# Mutations in a minibinder against a putative lumazine-binding protein

The target is a putative lumazine-binding protein from Bacteroidota.

Target sequence: MKNQIFVIAIVFCFTLNTYAQSSDTVEITNTINSFAKAGDNNDVQELEKYLDGNYRIVMNRLFGSNEVNIMPRNIYLEKIKTKEYGGDNRRVNIDNITINGNTACAKVVFNGTKLTFTSIIILIKNEEGLWKLVNETPIVG

Starting binder sequence: MSEEEIVAILRRAIDEKDLEAIKGLLREAIEGVEDPEVRRFLYRLAYGFSMIPETVSEEEKFEKYRRILRRLWEEYLPADAEEAARRRARRRRR

Predicted starting complex, target first:
């Protein structure tokens, strides 16, 4: 009797954890897709919804540079606003979502008509339970 | 206009610190070029120039532009003559 109750409780807990990760995976996927679409449309107000306040892009020797350059959130948003960035129609492929509590990472391919970027993206779940992008480290290709 | 001519004009504009010439040339070249390989090269240049922080000095900015142009042009050039011939054939077919 006690062993059967304990086994049932363990299975129930495992099922809840699996469902929660599946729900988080869907939310992360939707966030990344919405992030891409907002950027493509140059919609800064929508884009801001998906970015943590500390969001930054870490550009590791991109585009012929010999340096690691960091683009902070406000500069990225400004480039989207002025249409220096964005204005594309990217197809999004999300791979290898790994969730550890309120932190997640994903490998994401953004297939654009201008360029294709492959990014390692870090997301965090905020106090409101919303997943936000906090770091992006892209490569071209 | 060929990509060699574009690079030559860009190099001169960078040496003269003529930011408007750089921006104008890239915009016109991207809009006018049909070869997707050349267009991707031009987009890499545009993105590379755009990522340089506004906080660096003017002298440092144009030195970084020069380095980016050199590196991306070197990466664009074919590794051997056979690949160079294939690229020219693709461009001529349009």
């Amino acid at each position: 009797m006690k062993n059967q109750i304990f086994v049932i409780a363990i299975v129930f807990c495992f099922t809840l954890n699996t469902y929660a990760q599946s729900s988080d995976t869907v939310e992360i996927t939707n966030t990344i897709n919405s992030f891409a679409k907002a950027g493509d449309n140059n919609d800064v107000q929508e884009l801001e919804k998906y970015l943590d306040g500390n969001y930054r892009i870490v550009m590791n020797r991109l585009f012929g540079s010999n340096e690691v350059n960091i683009m902070p959130r406000n500069i990225y948003l400004e480039k989207i606003k002025t249409k220096e960035y964005g204005g594309d129609n990217r197809r999004v492929n999300i791979d290898n979502i790994t969730i550890n509590g309120n932190t997640a990472c994903a490998k994401v391919v953004f297939n654009g008509t201008k360029l294709t970027f492959t990014s390692i993206i870090i997301l965090i779940k905020n106090e409101e339970g919303l997943w936000k992008l906090v770091n992006e480290t892209p490569i071209v290709g | 206009m060929s990509e060699e001519e574009i690079v030559a004009i860009l190099r001169r504009a960078i040496d003269e610190k003529d930011l408007e010439a750089i921006k104008g040339l890239l915009r016109e070249a991207i809009e006018g070029v049909e070869d997707p390989e050349v267009r991707r090269f031009l987009y890499r240049l545009a993105y590379g120039f755009s990522m340089i922080p506004e906080t660096v000095s003017e002298e440092e900015k144009f030195e970084k532009y020069r380095r980016i142009l050199r590196r991306l042009w070197e990466e664009y050039l074919p590794a051997d003559a056979e690949e160079a011939a294939r690229r020219r054939a693709r461009r001529r077919r349009r």

All structures and binding outcomes described here are computed predictions, not measurements.

## M51L

The M51L variant's affinity is estimated to be close to that of the starting design. Binder Met51, in helix 3, lies against target Met59, Leu62 and Phe63. Leucine keeps Met59 and exchanges the two loop residues for Asn69, while binder Ser50 settles against target Tyr85. One hydrophobic side chain seems to substitute adequately for another in this setting. The starting sequence remains the working design.

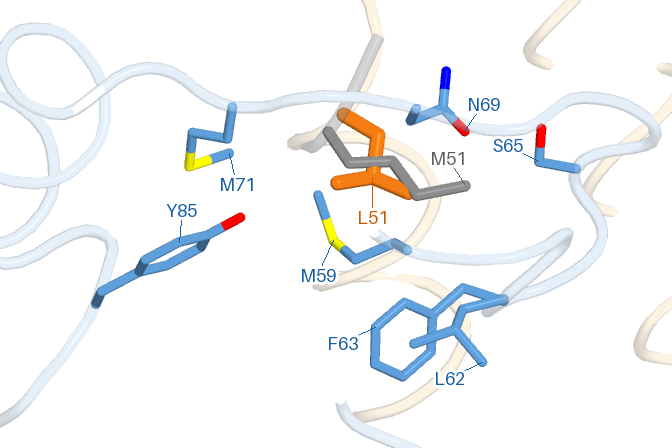
M51L near target Met59, Leu62, Phe63 and Asn69, with the old side chain in gray, the new one in orange and target residues in blue. Dashes in these pictures mark polar contacts in a single prediction; the text follows the consensus of the predictions, so the two can differ.

## Y47H

In a word, the prediction for Y47H is worse. Binder Tyr47, in helix 3, sits among target Phe63, Tyr85, Leu115 and Phe117. Histidine no longer reaches Phe117, and binder Arg44 loses target Leu115. The smaller, more polar ring probably fills this largely aromatic site less well. Tyrosine is kept.

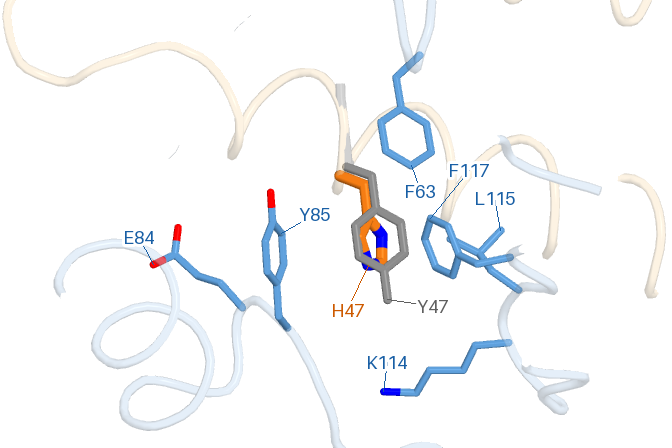
Y47H with target Phe63, Tyr85, Leu115 and Phe117.

## R44E + Y47R + K64E

The R44E + Y47R + K64E variant is predicted to bind much less avidly than the working design, and no reliable binding arrangement emerges for it. In the working design, binder Arg44 of helix 3 touches target Phe63, Leu115 and Val140, Tyr47 occupies the aromatic site, and Lys64 of helix 4 forms a salt bridge with target Glu67. The mutations put a carboxylate beside hydrophobic residues, replace a ring with a cation and set like charges opposite each other. Any of these could contribute, and none is retained.

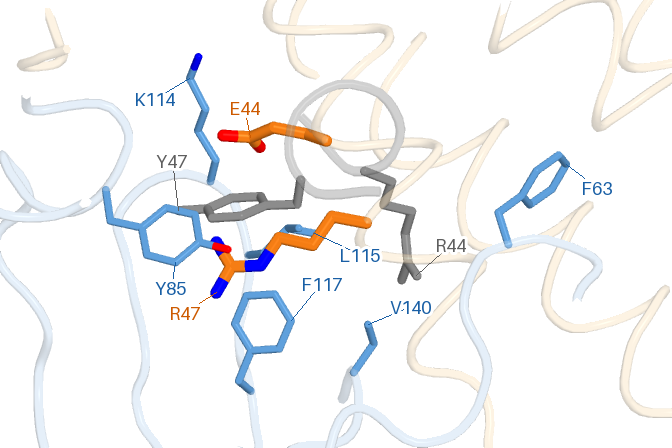
Y47R and R44E with target Phe63, Tyr85, Leu115, Phe117 and Val140.

## R40T + Y43V + R67A

In summary, R40T + Y43V + R67A is a large predicted setback. In binder helix 3, Arg40 rests on target Leu115 and Tyr43 on Lys114 and Leu115; in helix 4, Arg67 meets target Asn66. None of the shorter replacements keeps a persistent contact, and the binder shifts on the target. The reach of the original side chains may help hold it in position, although their separate contributions are unknown. The working design is unchanged.

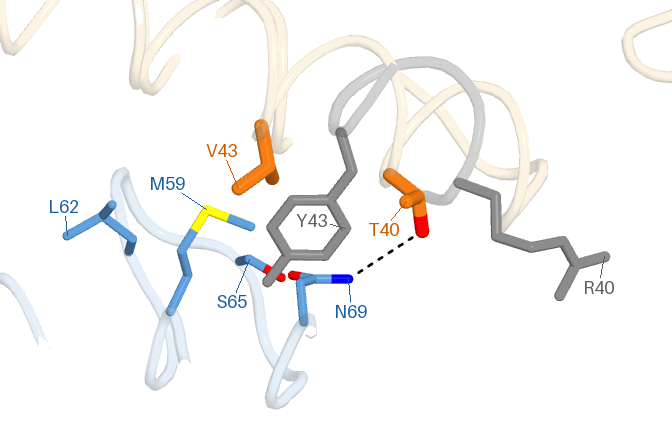
Y43V and R40T near target Met59, Leu62, Ser65 and Asn69, with the old binder superimposed on the new pose.

## R71N

The R71N variant's affinity is estimated to be higher than that of the working design. Binder Arg71, in helix 4, simply leans against target Gly64. Asparagine preserves that contact and adds a hydrogen bond to the Gly64 backbone. Glycine leaves the main chain of this loop accessible, and a short amide appears better placed to engage it than a long, flexible arginine. R71N enters the working design.

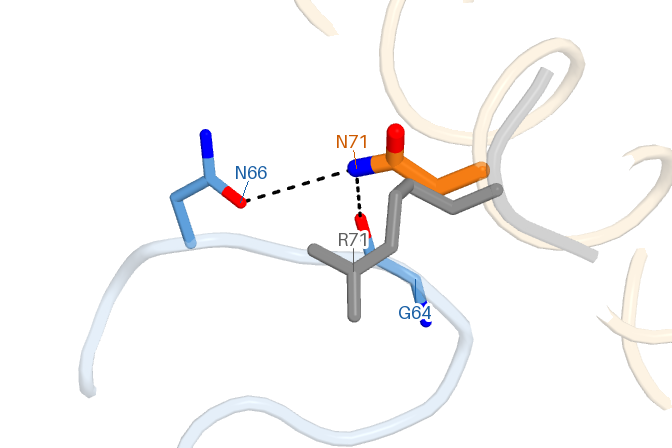
R71N beside target Gly64 and Asn66.

## R44N + S50I + K64M

The prediction for R44N + S50I + K64M is, put briefly, much worse, and the model cannot place this binder with confidence. Asparagine at binder position 44 may be too short to span target Phe63, Leu115 and Val140. Isoleucine lacks the hydroxyl of binder Ser50, a helix 3 residue that hydrogen-bonds to target Tyr85 and, through a backbone bond, to Lys79. Methionine at position 64 cannot form the salt bridge with target Glu67. These possible costs cannot be separated, and the mutations are dropped.

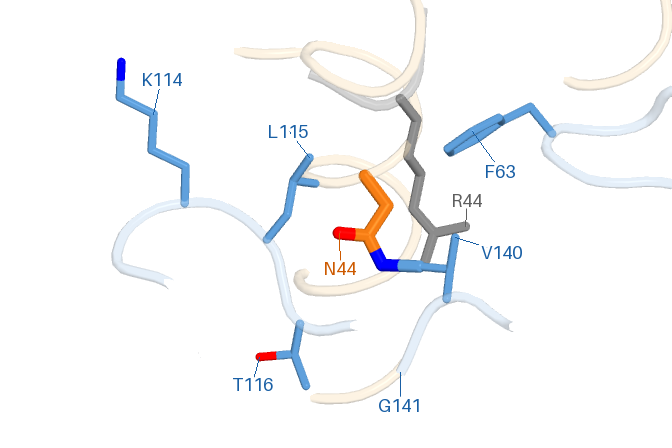
R44N with target Phe63, Leu115 and Val140.

## L72F

The L72F variant is expected to bind far less avidly than the working design. Binder Leu72, in helix 4, fits against target Phe63 and Gly64, whereas the larger phenylalanine only grazes them. Binder Met51 picks up target Leu62, but Arg40 loses target Leu115 and Arg44 loses Val140. Changes this far away suggest that the rigid ring fits poorly and disturbs the seating of helix 3. Leucine stays.

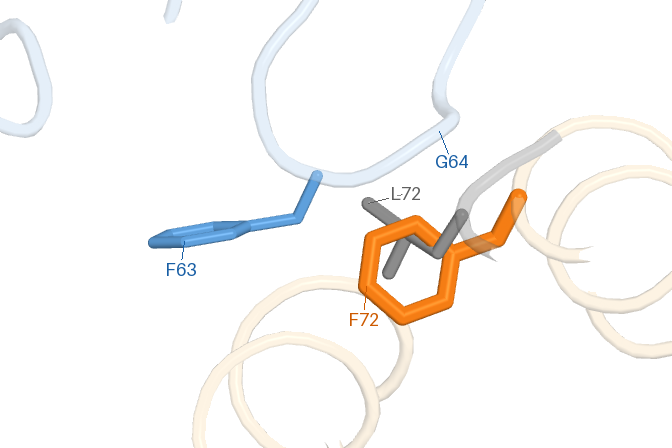
L72F beside target Phe63 and Gly64.

## P36R + R44Q + I68M

Taken together, P36R + R44Q + I68M is a predicted improvement. Binder position 36, in helix 3, has no lasting target contact as either proline or arginine. Gln44 keeps the contacts of arginine with target Phe63, Leu115 and Val140, so these do not require a positive charge. In helix 4, Ile68 only brushes target Phe63, Gly64 and Ser65, while the longer, flexible Met68 lies firmly against Phe63 and Gly64.

Hydrogen bonds also rearrange. Binder Tyr47 gains a backbone hydrogen bond with target Tyr85, and Ser50 trades its bond to Tyr85 for new ones to Lys79 and Glu84. Closer packing and this polar network plausibly explain the gain, but no single mutation can be credited. All three join R71N in the working design.

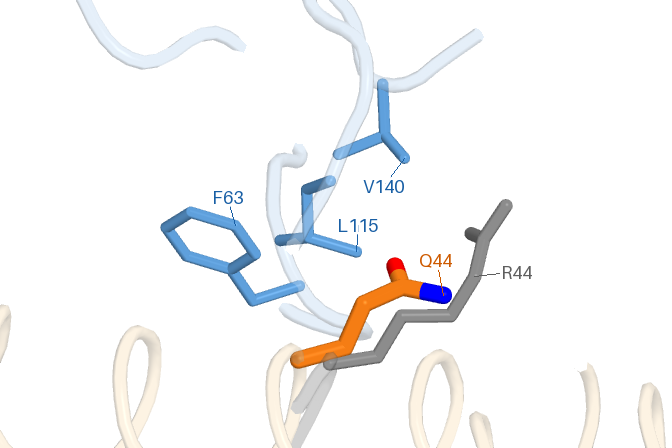
R44Q with target Phe63, Leu115 and Val140.

## Y47Q + G48M + M51F

The affinity of the Y47Q + G48M + M51F variant is estimated to be far below that of the working design. In binder helix 3, Gln47 loses target Phe117 and the backbone hydrogen bond with Tyr85. Met48 presses against target Phe63, which glycine scarcely reached. Binder Met51 now touches target Met59, Phe63 and Asn69, and Phe51 keeps only Met59.

Binder Met68 gains target Ser65, but Arg40 loses Leu115 and Ser50 loses a hydrogen bond to Lys79. Removing the tyrosine ring while adding bulk nearby probably spoils the fit around target Phe63. The set is not carried forward.

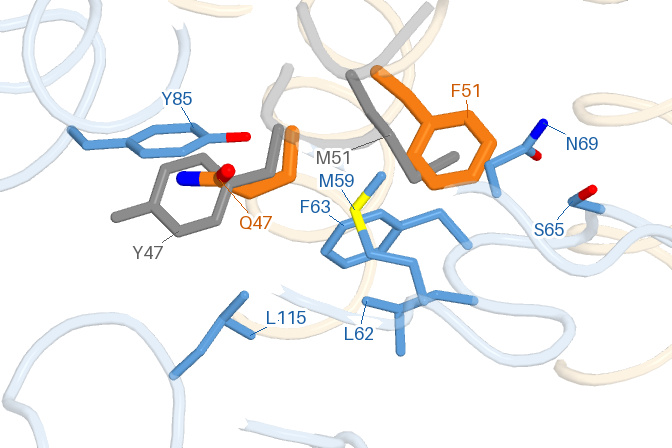
M51F and Y47Q with target Met59, Phe63, Asn69, Tyr85 and Leu115.

## E28R + S50M + M51L

In short, E28R + S50M + M51L is predicted to be much worse. Binder position 28, in helix 2, stays clear of the target. Met50 retains the backbone hydrogen bond with target Lys79 and still touches Glu84, but lacks serine's side-chain bonds to them. Leu51 loses target Asn69, and binder Tyr47 loses both Phe117 and its bond with Tyr85. The damage appears to center on helix 3, though it cannot be apportioned from this design. The working design stands.

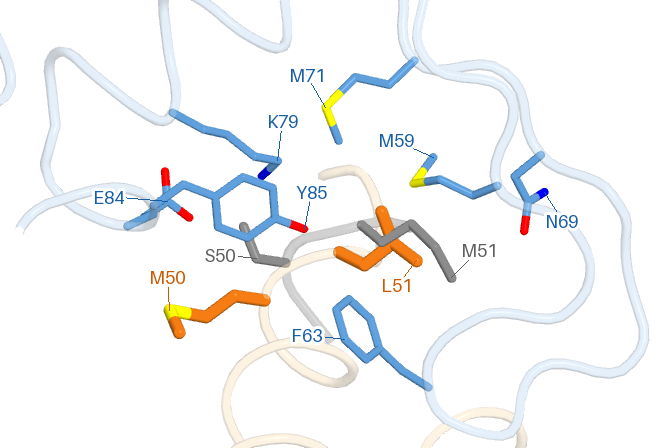
M51L and S50M with target Met59, Phe63, Asn69, Lys79, Glu84 and Tyr85.

## Q44V + M51I + L69M

The Q44V + M51I + L69M variant is likely, by prediction, to bind much less avidly than the working design. Binder Val44 falls short of target Val140, and Ile51 of target Asn69. Position 69, in binder helix 4, makes no sustained contact before or after. Binder Tyr47 again loses target Phe117 and its bond with Tyr85, while Ser50 gives up a hydrogen bond to Lys79, still touching it, and bonds to Tyr85. Shorter, β-branched residues may both reach less far and suit the helix less well. None is kept.

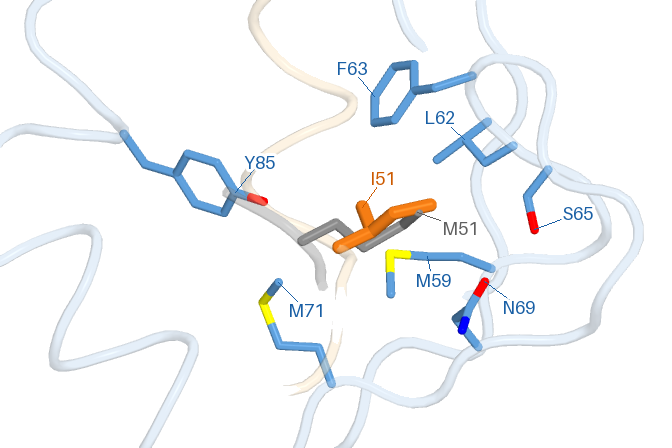
M51I with target Met59, Phe63 and Asn69.

## M51L

On the current working design, M51L amounts to a large predicted setback. Binder Leu51 holds target Met59 and Phe63 but loses Asn69. Binder Ser50 loses its side-chain hydrogen bonds to target Lys79 and Glu84, and Met68 leaves Phe63 and gains Ser65.

The same mutation is neutral in the starting design, which has neither those Ser50 bonds nor Met68. The newer arrangement may therefore depend on the unbranched shape of methionine in a way the original does not. Met51 is retained.

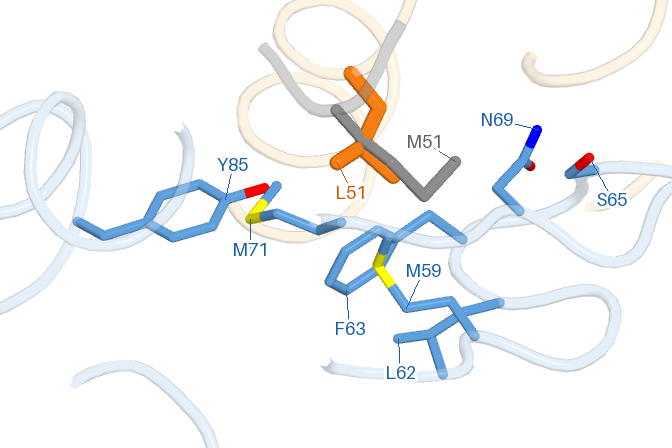
M51L with target Met59, Leu62, Phe63, Ser65 and Asn69.

## R39F

The R39F variant's affinity is estimated to be much lower than that of the working design. Binder Arg39, in helix 3, has no regular target partner, whereas phenylalanine reaches target Lys114. Binder Met68 also gains Ser65. However, binder Tyr47 loses target Leu115 and its bond with Tyr85, and Ser50 no longer nestles against Glu84. The new peripheral contact seems to come at the expense of central ones, so arginine stays.

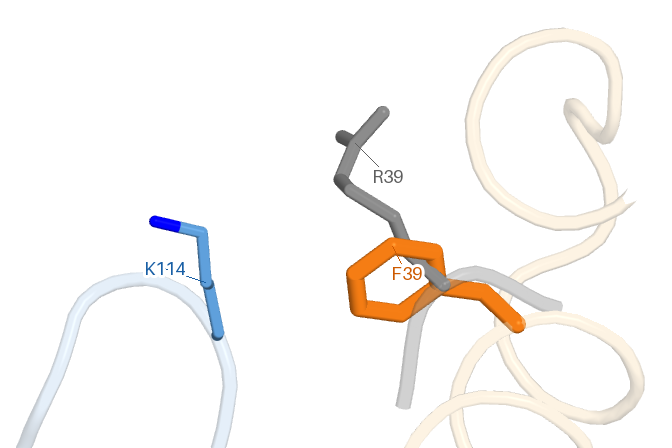
R39F beside target Lys114.

## S50M

For S50M alone, the one-word prediction is worse. Binder Met50 keeps the backbone hydrogen bond with target Lys79 and lies against Glu84 and Tyr85, but the side-chain bonds to Lys79 and Glu84 disappear. Nonpolar contact apparently does not compensate for a hydroxyl next to these charged residues. The decline is smaller than with E28R + S50M + M51L, consistent with an added cost from M51L there. Serine is kept.

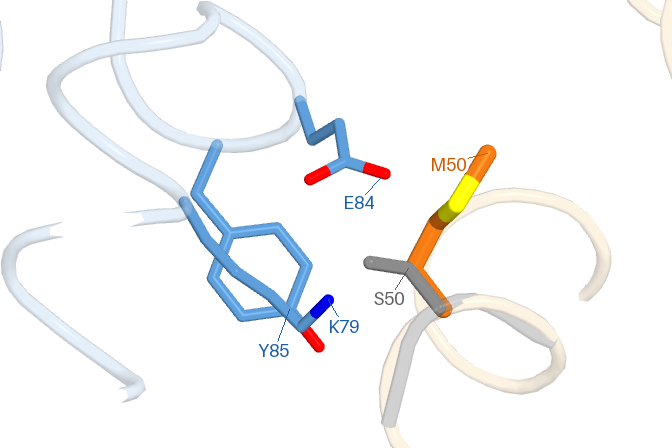
S50M with target Lys79, Glu84 and Tyr85.

## G48S

The G48S variant is predicted to bind far less avidly than the working design. Binder Ser48 makes the direct contact with target Phe63 that glycine hardly does. Binder Tyr47 then loses target Phe117 and its bond with Tyr85, Ser50 turns from a Lys79 hydrogen bond toward Tyr85, and Met68 gains Ser65. As with the design containing G48M, a side chain here may occupy room that Phe63 needs for helix 3 to sit closely. Glycine remains.

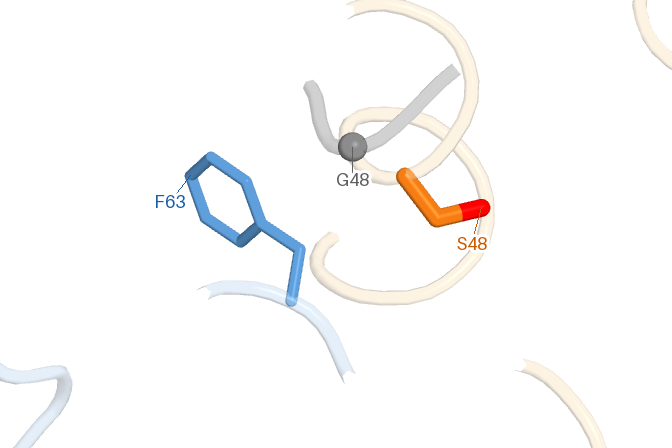
G48S beside target Phe63.

## E60Q

In summary, E60Q is predicted to be a neutral change. Neither glutamate nor glutamine at binder position 60, in helix 4, engages the target consistently, so the charge probably matters little to the interface. The mutation is not adopted.

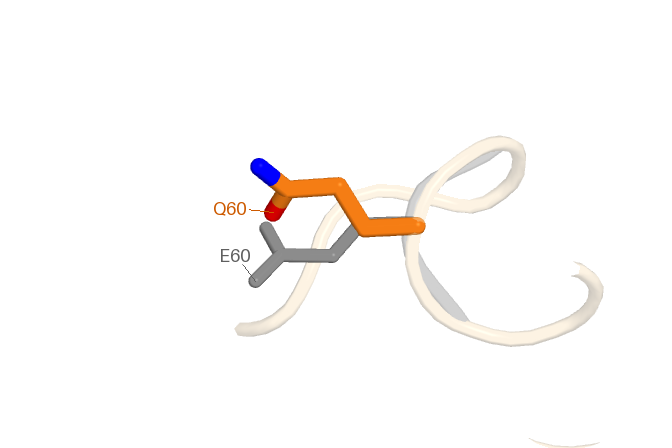
E60Q, with no target residue close enough to be drawn.

## E20A

The E20A variant's affinity is estimated to be similar to that of the working design. Binder position 20 lies in helix 2, away from the target, and the helix-compatible alanine neither makes nor removes a contact. The working design is unchanged.

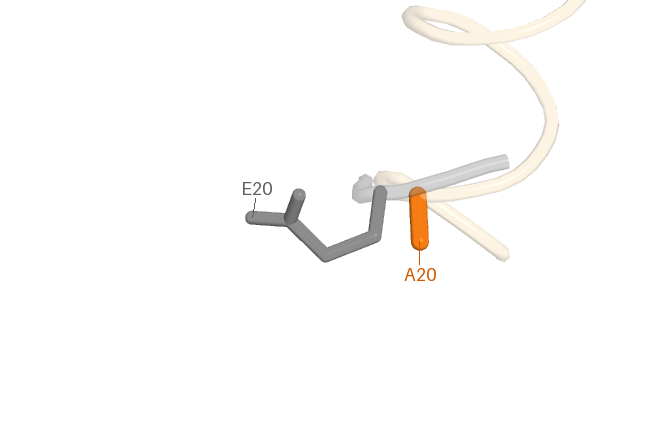
E20A, with no target residue near enough to appear.

## Final design

The best design overall carries P36R + R44Q + I68M + R71N. It is predicted to bind far better than the starting design, and its interface is modelled with confidence.

Final binder sequence: MSEEEIVAILRRAIDEKDLEAIKGLLREAIEGVEDREVRRFLYQLAYGFSMIPETVSEEEKFEKYRRMLRNLWEEYLPADAEEAARRRARRRRR

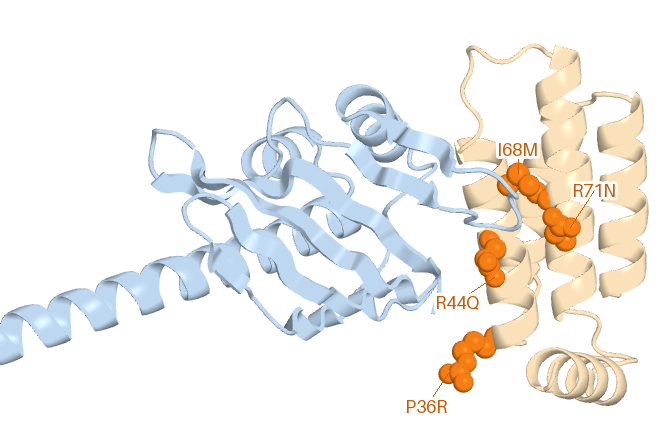
The final complex, with the target in pale blue, the binder in pale orange and side chains that differ from the start as orange spheres.

## What the predictions favor

The predictions favor a binder whose helices 3 and 4 close around target Phe63. In helix 3, they prefer a large aromatic residue at position 47, where tyrosine reaches target Phe117 and Tyr85, and glycine at 48 to leave space. Position 50 suits a small hydroxyl side chain facing target Lys79 and Glu84, and position 51 a flexible methionine, particularly once the Ser50 network is present. Binder Arg40, Tyr43 and Gln44 cover target Leu115 with long side chains, although the evidence for them comes from combined mutations.

In helix 4, the favored residues are a short amide at 71 for the target Gly64 backbone, leucine at 72 and, with less certainty, methionine at 68. Binder Lys64 and Arg67, facing target Glu67 and Asn66, appear worth preserving but are never tested alone.

The predictions disfavor smaller or more polar residues at binder position 47, a side chain at 48, nonpolar residues at 50, branched or aromatic residues at 51 in the final setting, and phenylalanine at 39 or 72. They give no reward for an added contact that displaces Tyr47 or Ser50, and are indifferent to the charge removals tried at the noncontacting positions 20 and 60.